# Editing a minibinder against a cyanobacterial anti-sigma factor antagonist

The target is an anti-sigma factor antagonist from Cyanophyceae.

Target sequence: MPPIATNSIVKVVRPSDSLNGNKINSFLKEVSEAISTETKAVLINLQDVIFMDSSGLGAIVSAFKTVCSVGVRFAICSINDQVKMLFELTGMDQVFDIFADQDEFVSKVLLS

Starting binder: SEEERERRIRLVRIGKKMVRRDPSREFRRFLRERYGDEAEEVYSYAAEVFDGDEDDIDDEELEEAVRVFFRFLRYLREYLIDILLN

In silico complex, binder last:
Amino acid sequence: MPPIATNSIVKVVRPSDSLNGNKINSFLKEVSEAISTETKAVLINLQDVIFMDSSGLGAIVSAFKTVCSVGVRFAICSINDQVKMLFELTGMDQVFDIFADQDEFVSKVLLS
Amino acid sequence: SEEERERRIRLVRIGKKMVRRDPSREFRRFLRERYGDEAEEVYSYAAEVFDGDEDDIDDEELEEAVRVFFRFLRYLREYLIDILLN
């Protein structure tokens, strides 16, 4: 199965370690640039994100708004327990489509 | 109970890291614009509360820290909703 990150229909954005300062702007720019006429979904892979603070969460919500505003599917995968707790405590777990990992996203969204 | 106390200490550790790692400039600006200087004062108080040592925290201090963290989360949720709506 080809890597989902290189698929023209699904774009994967995988931020490194943390979303703060200049990394937030880079991240949001990457999300914006991932959207094309062929894009059906943007998947945010958070496997490298160890800790999320208010600025990182704001960036994820901004990405969600951007992607959904143009009718593209937004999904998140590979969150750790700290991120999961932050989503639950802020209610964002009710807003985001969250998958255990990229393989689950592919199997449930692309192959169904 | 022991499980409840451990859960609360974990919340305080998260709050400590969130405050020390710098709240978003945009989040702080949102608070100031929407709620005035009072909101910034609440954030400064949270920073003071979370500067303590959670490994040597008594029940009253833990209760206050948890209360302050949940207040911070309520403001954070309002900011996130603002992003979604505007």
């Amino acid at each position: 199965m080809p890597p989902i990150a290189t698929n023209s229909i699904v774009k994967v954005v995988r931020p490194s370690d943390s979303l703060n300062g200049n990394k937030i702007n880079s991240f949001l720019k990457e999300v914006s640039e991932a959207i094309s006429t062929e894009t059906k979904a943007v998947l945010i892979n958070l496997q490298d994100v160890i800790f999320m603070d208010s600025s990182g969460l704001g960036a994820i919500v901004s990405a969600f708004k951007t992607v959904c505003s143009v009718g593209v599917r937004f999904a998140i995968c590979s969150i750790n327990d700290q991120v999961k707790m932050l989503f639950e405590l802020t209610g964002m777990d009710q807003v985001f489509d969250i998958f255990a990992d990229q393989d689950e996203f592919v199997s449930k969204v692309l192959l169904s | 109970s022991e499980e409840e106390r451990e859960r609360r200490i974990r919340l305080v550790r998260i709050g400590k890291k969130m405050v020390r790692r710098d709240p978003s400039r945009e989040f702080r600006r949102f608070l100031r614009e929407r709620y005035g200087d009072e909101a910034e004062e609440v954030y400064s108080y949270a920073a003071e509360v979370f500067d303590g040592d959670e490994d040597d925290i008594d029940d009253e201090e833990l209760e206050e820290a948890v209360r302050v963290f949940f207040r911070f989360l309520r403001y954070l949720r309002e900011y996130l909703i603002d992003i979604l709506l505007n």

Every structure and every change in binding described here is computed rather than measured.

## M18L

Does M18L make a better binder, a worse one, or an equivalent one? A worse one, by prediction. In the binder's first helix, M18 rests against target F51, D53, S54 and L86. Leucine loses F51, perhaps because it reaches less far, and binder F70 also parts from target L89. The starting design remains the incumbent.

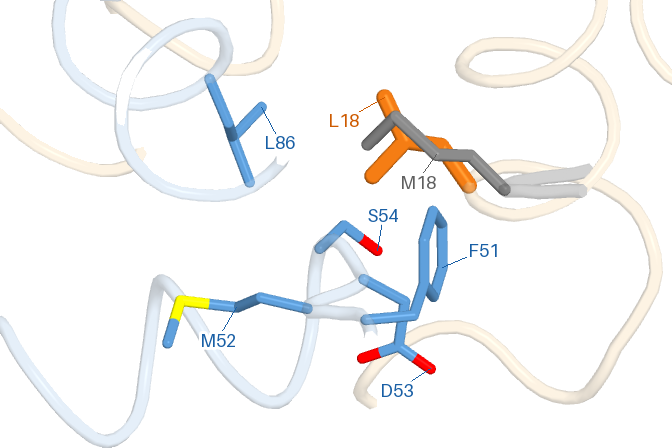
M18L beside target F51, M52, D53, S54 and L86, with the old side chain gray, the new one orange and target residues blue. These views use one predicted model apiece and draw its polar contacts as dashes; the description keeps to bonds found in a majority of the models.

## Y79H, I83Y and N86W

Do Y79H, I83Y and N86W reduce binding? Yes, predicted binding falls sharply. In the incumbent, Y79 grazes target G58, I83 lies against target G58, V61 and S62, and the backbones of I83 and N86 hydrogen-bond to target K65. The mutant has no reliable pose, so its contacts cannot tell us which edit is responsible.

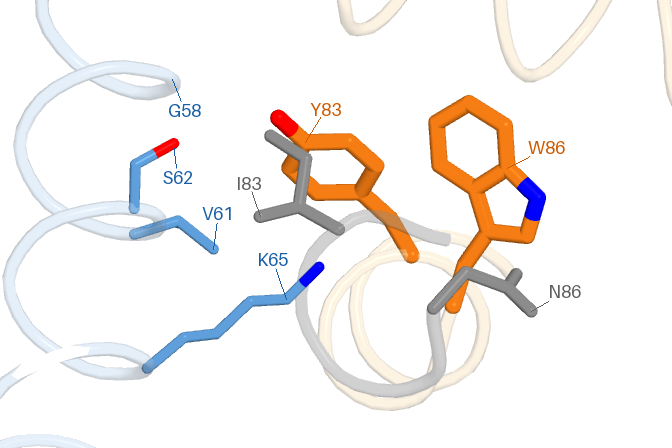
I83Y and N86W with target G58, V61, S62 and K65.

## I14L, L80F and N86Q

Would I14L, L80F and N86Q hurt how this binder sticks? Yes, they are predicted to hurt badly. Binder I14 sits against target M85, whereas leucine only brushes it and its surroundings. Phenylalanine at 80 keeps target L57, V61, T90 and M92 and adds G58, while Q86 retains the backbone bond to target K65.

Elsewhere, binder M18, F70 and L76 lose target D53, L89 and T90, respectively. The larger ring may prop the helices apart, though the mutant does not isolate its effect.

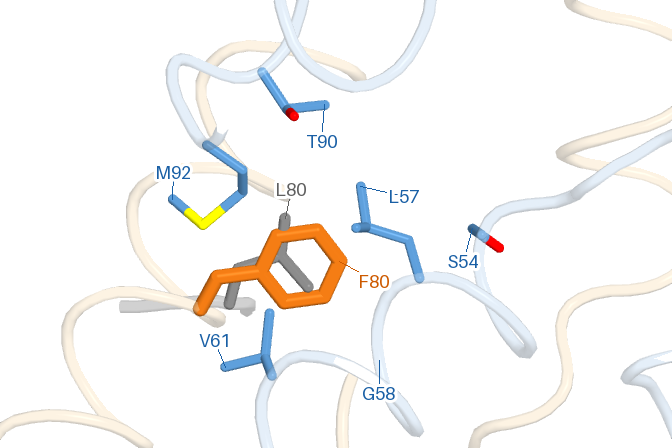
L80F among target S54, L57, G58, V61, T90 and M92.

## M18L, P23K and Y79W

Do M18L, P23K and Y79W do anything to binding? Yes, they are predicted to strengthen it, and this mutant becomes the incumbent. In the binder's fourth helix, W79 settles against target S54 and G58, where tyrosine only skimmed G58. Such small residues plausibly leave room for a broad ring. In the binder's loop, K23 lightly meets target D53, where proline had no lasting contact, and D22 gains a hydrogen bond to target S54.

There are losses too: L18 keeps only target D53, binder F70 leaves target L89, and binder R77 loses its bond to the backbone of target T90. Since M18L alone fared worse, the gain probably involves one or both of its companions.

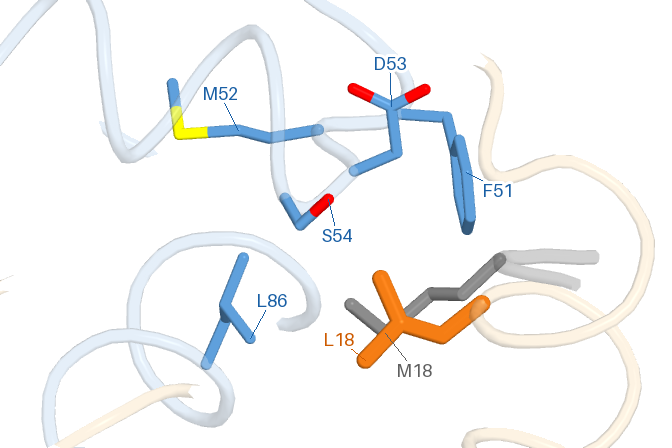
M18L with target F51, M52, D53, S54 and L86.

## D22V, L76Y and L84E

With D22V, L76Y and L84E, is the binder better, worse or equivalent? Far worse, the prediction says, with no dependable pose. Valine cannot make the side-chain hydrogen bond from D22 to target S54. Tyrosine adds bulk where L76 met target S54 and T90, and glutamate puts a charge where L84 met the hydrophobic V61 and F64 of the target. Any of these could be costly.

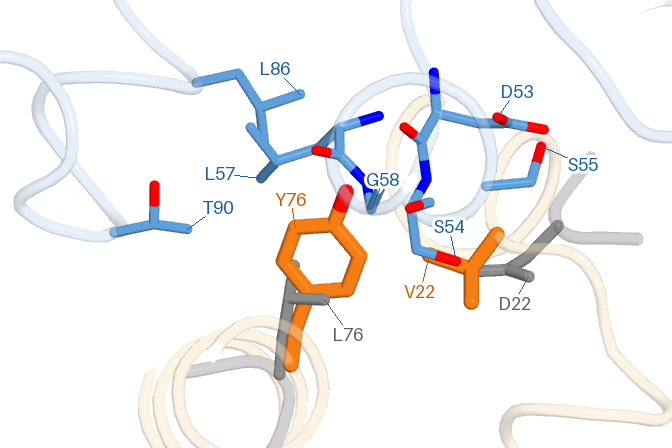
L76Y and D22V laid onto the incumbent's pose, near target D53, S54, S55, L57, L86 and T90.

## K17E

Does K17E reduce binding? No, predicted binding holds, and the incumbent stays. Lysine and glutamate at this first-helix position both lean on target F51, although binder L18 loses target D53 in the mutant. The ring probably meets the carbon stem that both side chains share, so the charge at the tip matters little.

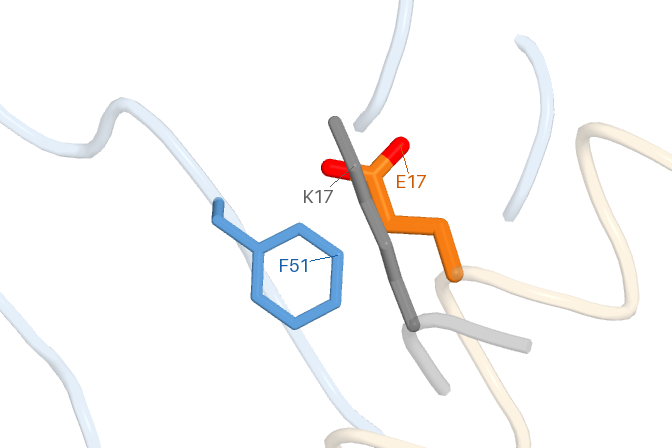
K17E beside target F51.

## V68I

Would V68I hurt the binder's grip? No, it is expected to have no real effect, and V68 stays. Although this position is in the binder's fourth helix, neither side chain keeps in touch with the target. Binder D22 gains some packing against target S54, with no evident benefit.

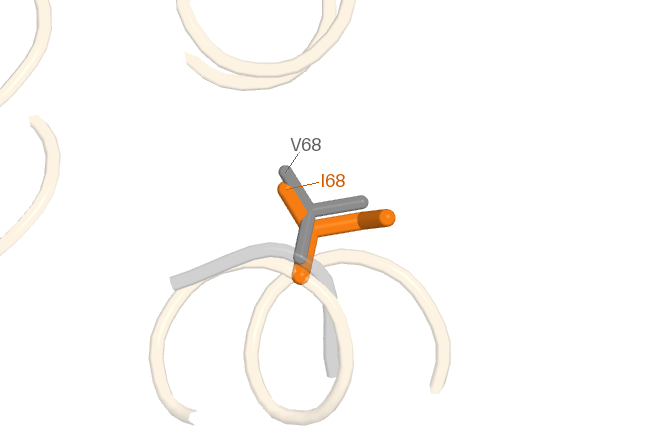
V68I, with no target residue close enough to draw.

## D22Q

Does D22Q do anything to binding at all? Yes, it greatly weakens it in the prediction. The loop aspartate hydrogen-bonds to target S54, while glutamine only brushes target S55. Binder W79 also loses S54, and a new backbone hydrogen bond from binder S24 to target S55 does not compensate.

Here a single edit accounts for the loss. The short carboxylate seems to suit the target's serine, and may hold the loop and the nearby tryptophan in place. D22 is retained.

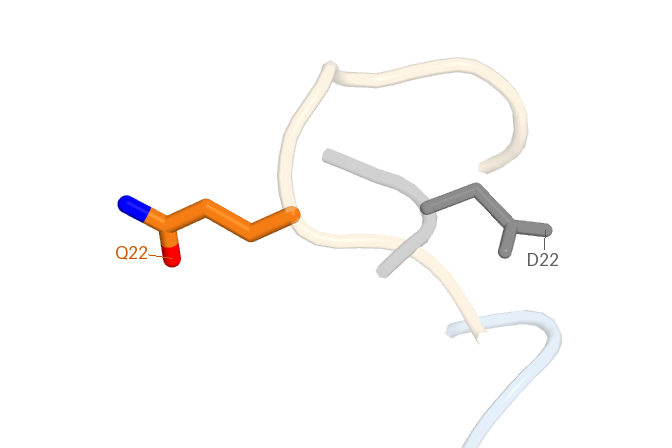
D22Q, with the old binder laid onto the new pose and no target residue near enough to draw.

## L73F

Is the L73F mutant better, worse or equivalent? It is predicted to bind better, and becomes the incumbent. Leucine in the fourth helix touches target L89, whereas phenylalanine spans L86 and L89, plausibly covering more of this hydrophobic patch.

The first helix gains as well: binder R7 meets target M85 and forms a salt bridge with target E88, and binder I14 reaches target Q82. These gains apparently outweigh the loss of binder F69's packing and R77's hydrogen bond, both with target L89.

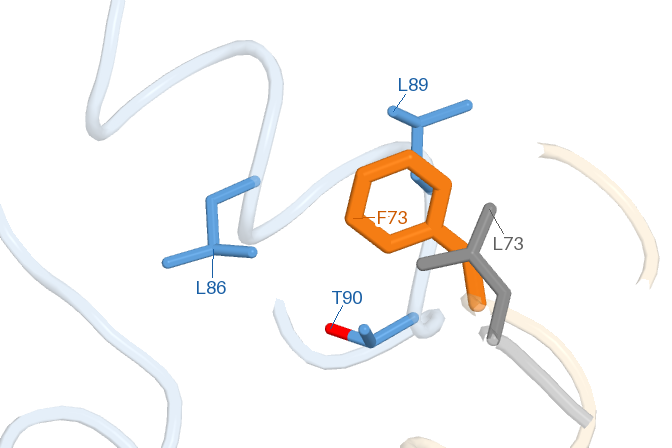
L73F beside target L86, L89 and T90.

## R7Y, I14V and L18M

Do R7Y, I14V and L18M reduce binding? Yes, the predicted loss is large, and the mutant cannot be placed with confidence. All three lie in the first helix, where R7 met target M85 and E88, I14 met Q82 and M85, and L18 met D53 and L86. Tyrosine cannot supply arginine's salt bridge, which makes it a suspect, but there are no new contacts to confirm that.

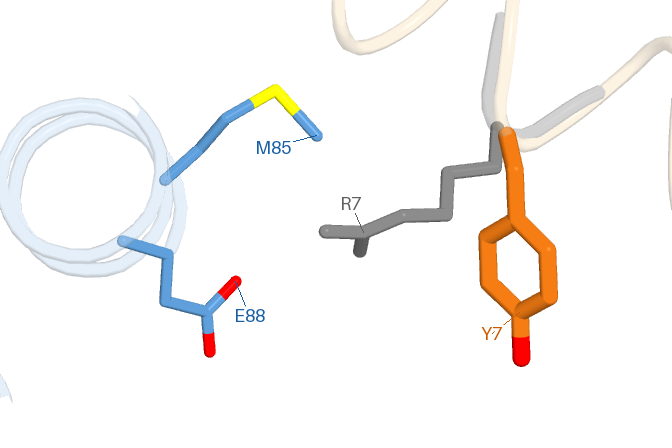
R7Y laid onto the incumbent's pose, beside target M85 and E88.

## R7Y, F70I and L76F

Would R7Y, F70I and L76F hurt binding? Yes, they are expected to hurt it severely. Y7 keeps target M85 but loses the salt bridge to E88, and I70 gives up a faint contact with target L89. F76 keeps target S54, L57 and T90 and adds L86. An extra contact is thus no guarantee of improvement: the missing charge, or crowding by the ring, may cost more.

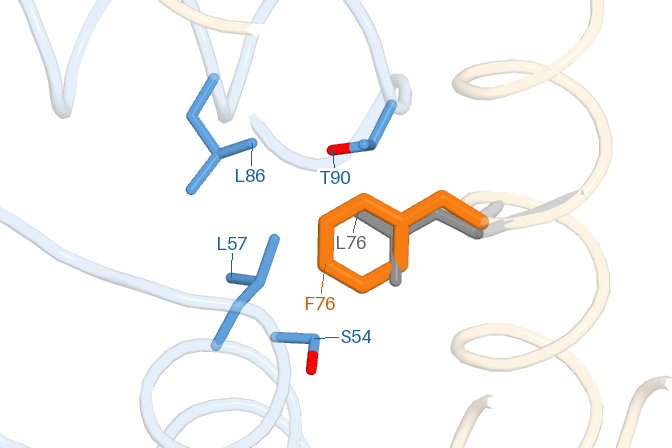
L76F among target S54, L57, L86 and T90.

## L18W, R77Y and L80V

Do L18W, R77Y and L80V change binding at all? Yes, modelled binding is much weaker, and the pose shifts. W18 trades target D53 and L86 for a glancing touch on F51. Y77 loosens from target T90, and the smaller V80 loses T90 while keeping L57, V61 and M92.

Binder R7 also leaves target M85 and E88, and binder I14 leaves target Q82. Adding bulk in one place while removing it in another may unseat the binder.

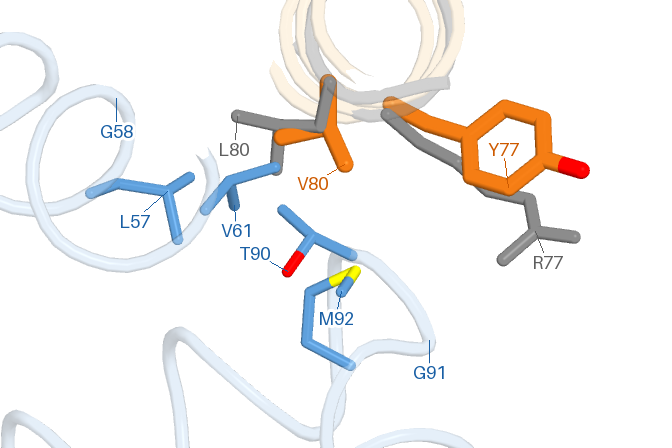
L80V and R77Y with target L57, G58, V61, T90, G91 and M92.

## Y43F, L76A and I83K

Do Y43F, L76A and I83K leave the binder better, worse or unchanged? Much worse, as computed, with no trustworthy pose. Y43, in the third helix, only grazed target S54. Alanine removes most of the side chain that met target S54, L57 and T90. Lysine brings a charge to where I83 met target G58 and V61, near the target's own positive K65. The latter two edits look likelier to matter, but neither is tested alone.

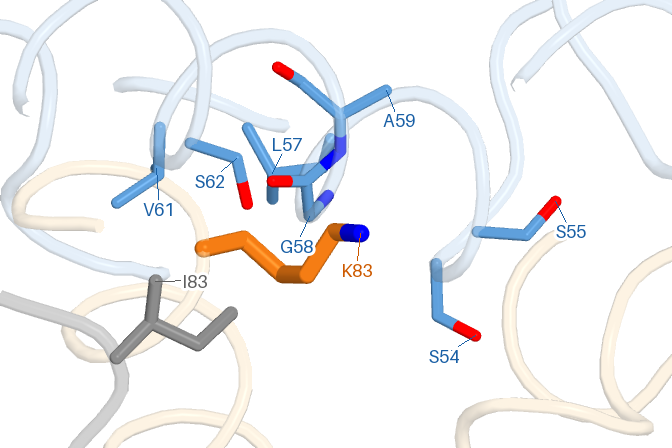
I83K laid onto the incumbent's pose, near target L57, G58, A59, V61 and S62.

## K17E

With F73 now in place, does K17E reduce binding? No, it holds in the prediction, and K17 stays. Either side chain again rests against target F51, supporting the idea that this contact is indifferent to the sign of the charge.

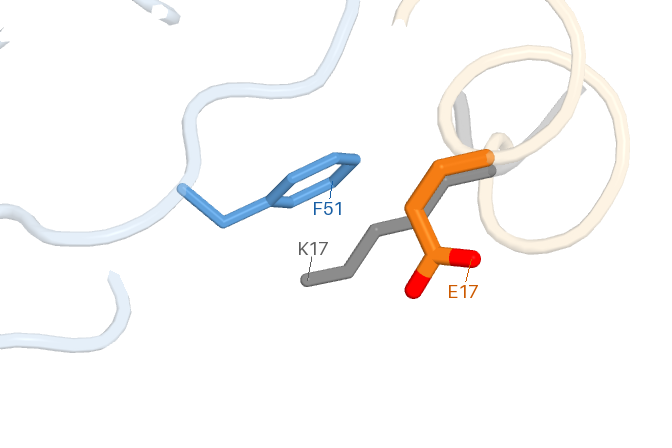
K17E next to target F51.

## I14V

Would I14V hurt how the binder sticks? No, little effect is predicted, and the incumbent stands. The shorter valine keeps target M85 but loses Q82, while binder R7 slips off M85. Those lost contacts appear dispensable, and I14V by itself is unlikely to explain the earlier large loss alongside R7Y and L18M.

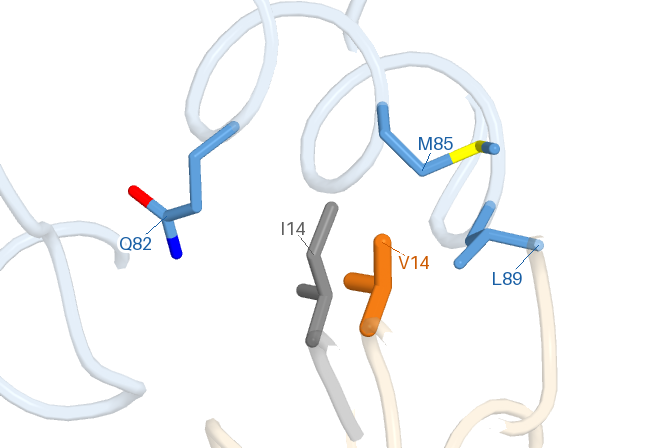
I14V with target Q82, M85 and L89.

## R21Q

Does R21Q do anything to binding? Not really: it is computed to be neutral, and is not carried forward. Arginine at the end of the first helix lies against target F51, while glutamine only skims F51 and D53. This contact seems to contribute little.

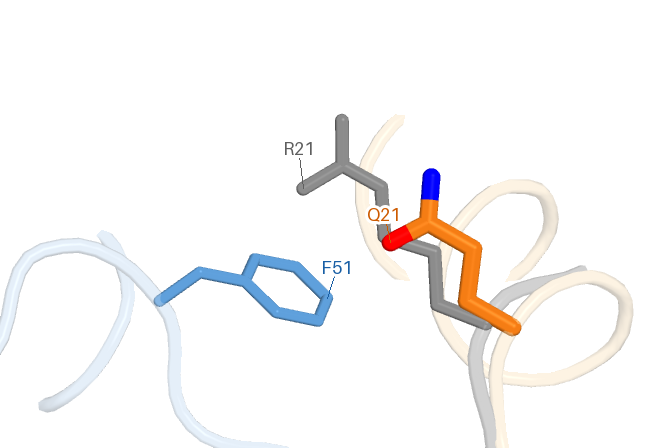
R21Q beside target F51.

## R7V, L18R and F27V

Take R7V, L18R and F27V: better, worse or equivalent? Predicted binding is far worse. V7 loses both target M85 and the salt bridge to E88. R18 keeps target L86, exchanges D53 for F51 and hydrogen-bonds to the backbone of M52. Position 27, in the second helix, stays in slight contact with target S54.

Binder D22 gains target D53, but binder I14 and L76 lose target Q82 and L57, respectively. Removing R7 again accompanies a large loss, though again with other edits.

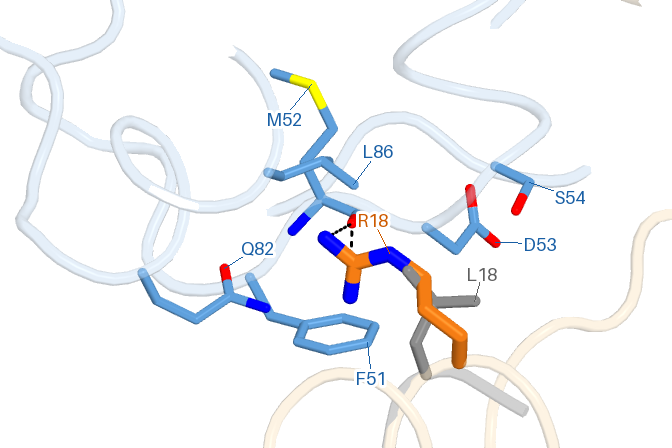
L18R among target F51, M52, D53, S54, Q82 and L86.

## L18M, K23P and W79Y

Do L18M, K23P and W79Y, which restore the starting residues, reduce binding? No, predicted binding holds, and the incumbent is kept. M18 adds target F51 and S54 to D53 and L86, P23 loses a light touch on D53, and Y79 loses S54 and only grazes G58. Gains and losses may cancel. The contacts do not settle why the forward edits helped before F73 arrived, yet can now be undone.

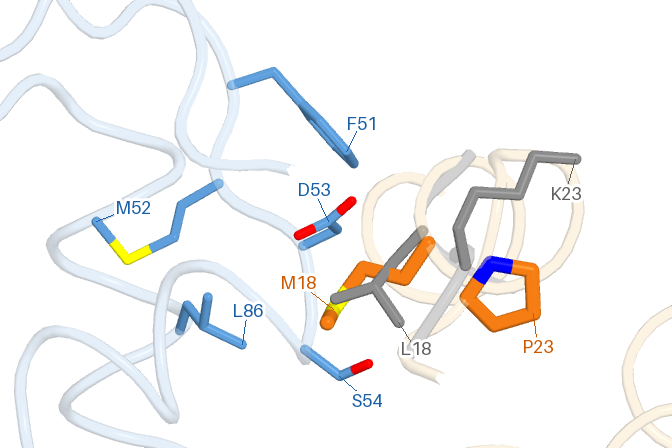
L18M and K23P with target F51, M52, D53, S54 and L86.

## The design with M18L, P23K, L73F and Y79W

The best design carries these four edits. It is predicted to bind better than the start, and its modelled interface is confident.

Final sequence: SEEERERRIRLVRIGKKLVRRDKSREFRRFLRERYGDEAEEVYSYAAEVFDGDEDDIDDEELEEAVRVFFRFFRYLREWLIDILLN

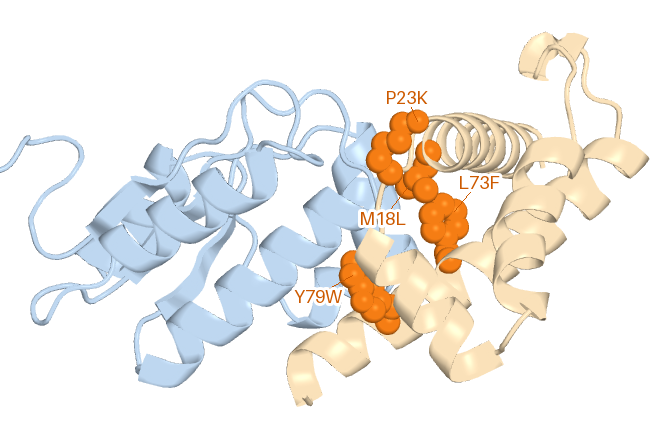
The whole final complex, with the target pale blue, the binder pale orange and side chains that differ from the start as orange spheres.

What does this target want from a binder? The predictions favor a hydrophobic face on the fourth helix: F73 over target L86 and L89, then L76, L80, I83 and L84 along the surface formed by target L57, G58, V61, F64, T90 and M92. They also favor aspartate at binder position 22, bonded to target S54 despite the like charge of target D53 nearby. F73 and D22 have the clearest support, from single edits. Arginine at 7, paired with target E88, looks valuable too, though that evidence comes from combined edits.

Binder positions 14, 17, 21 and 68 tolerate the single edits tried, and with F73 present, either set of residues at 18, 23 and 79 serves. The predictions argue against glutamine at 22 and, less directly, against removing the charge at 7 or resizing or charging the aliphatic side chains at 76, 80, 83 and 84.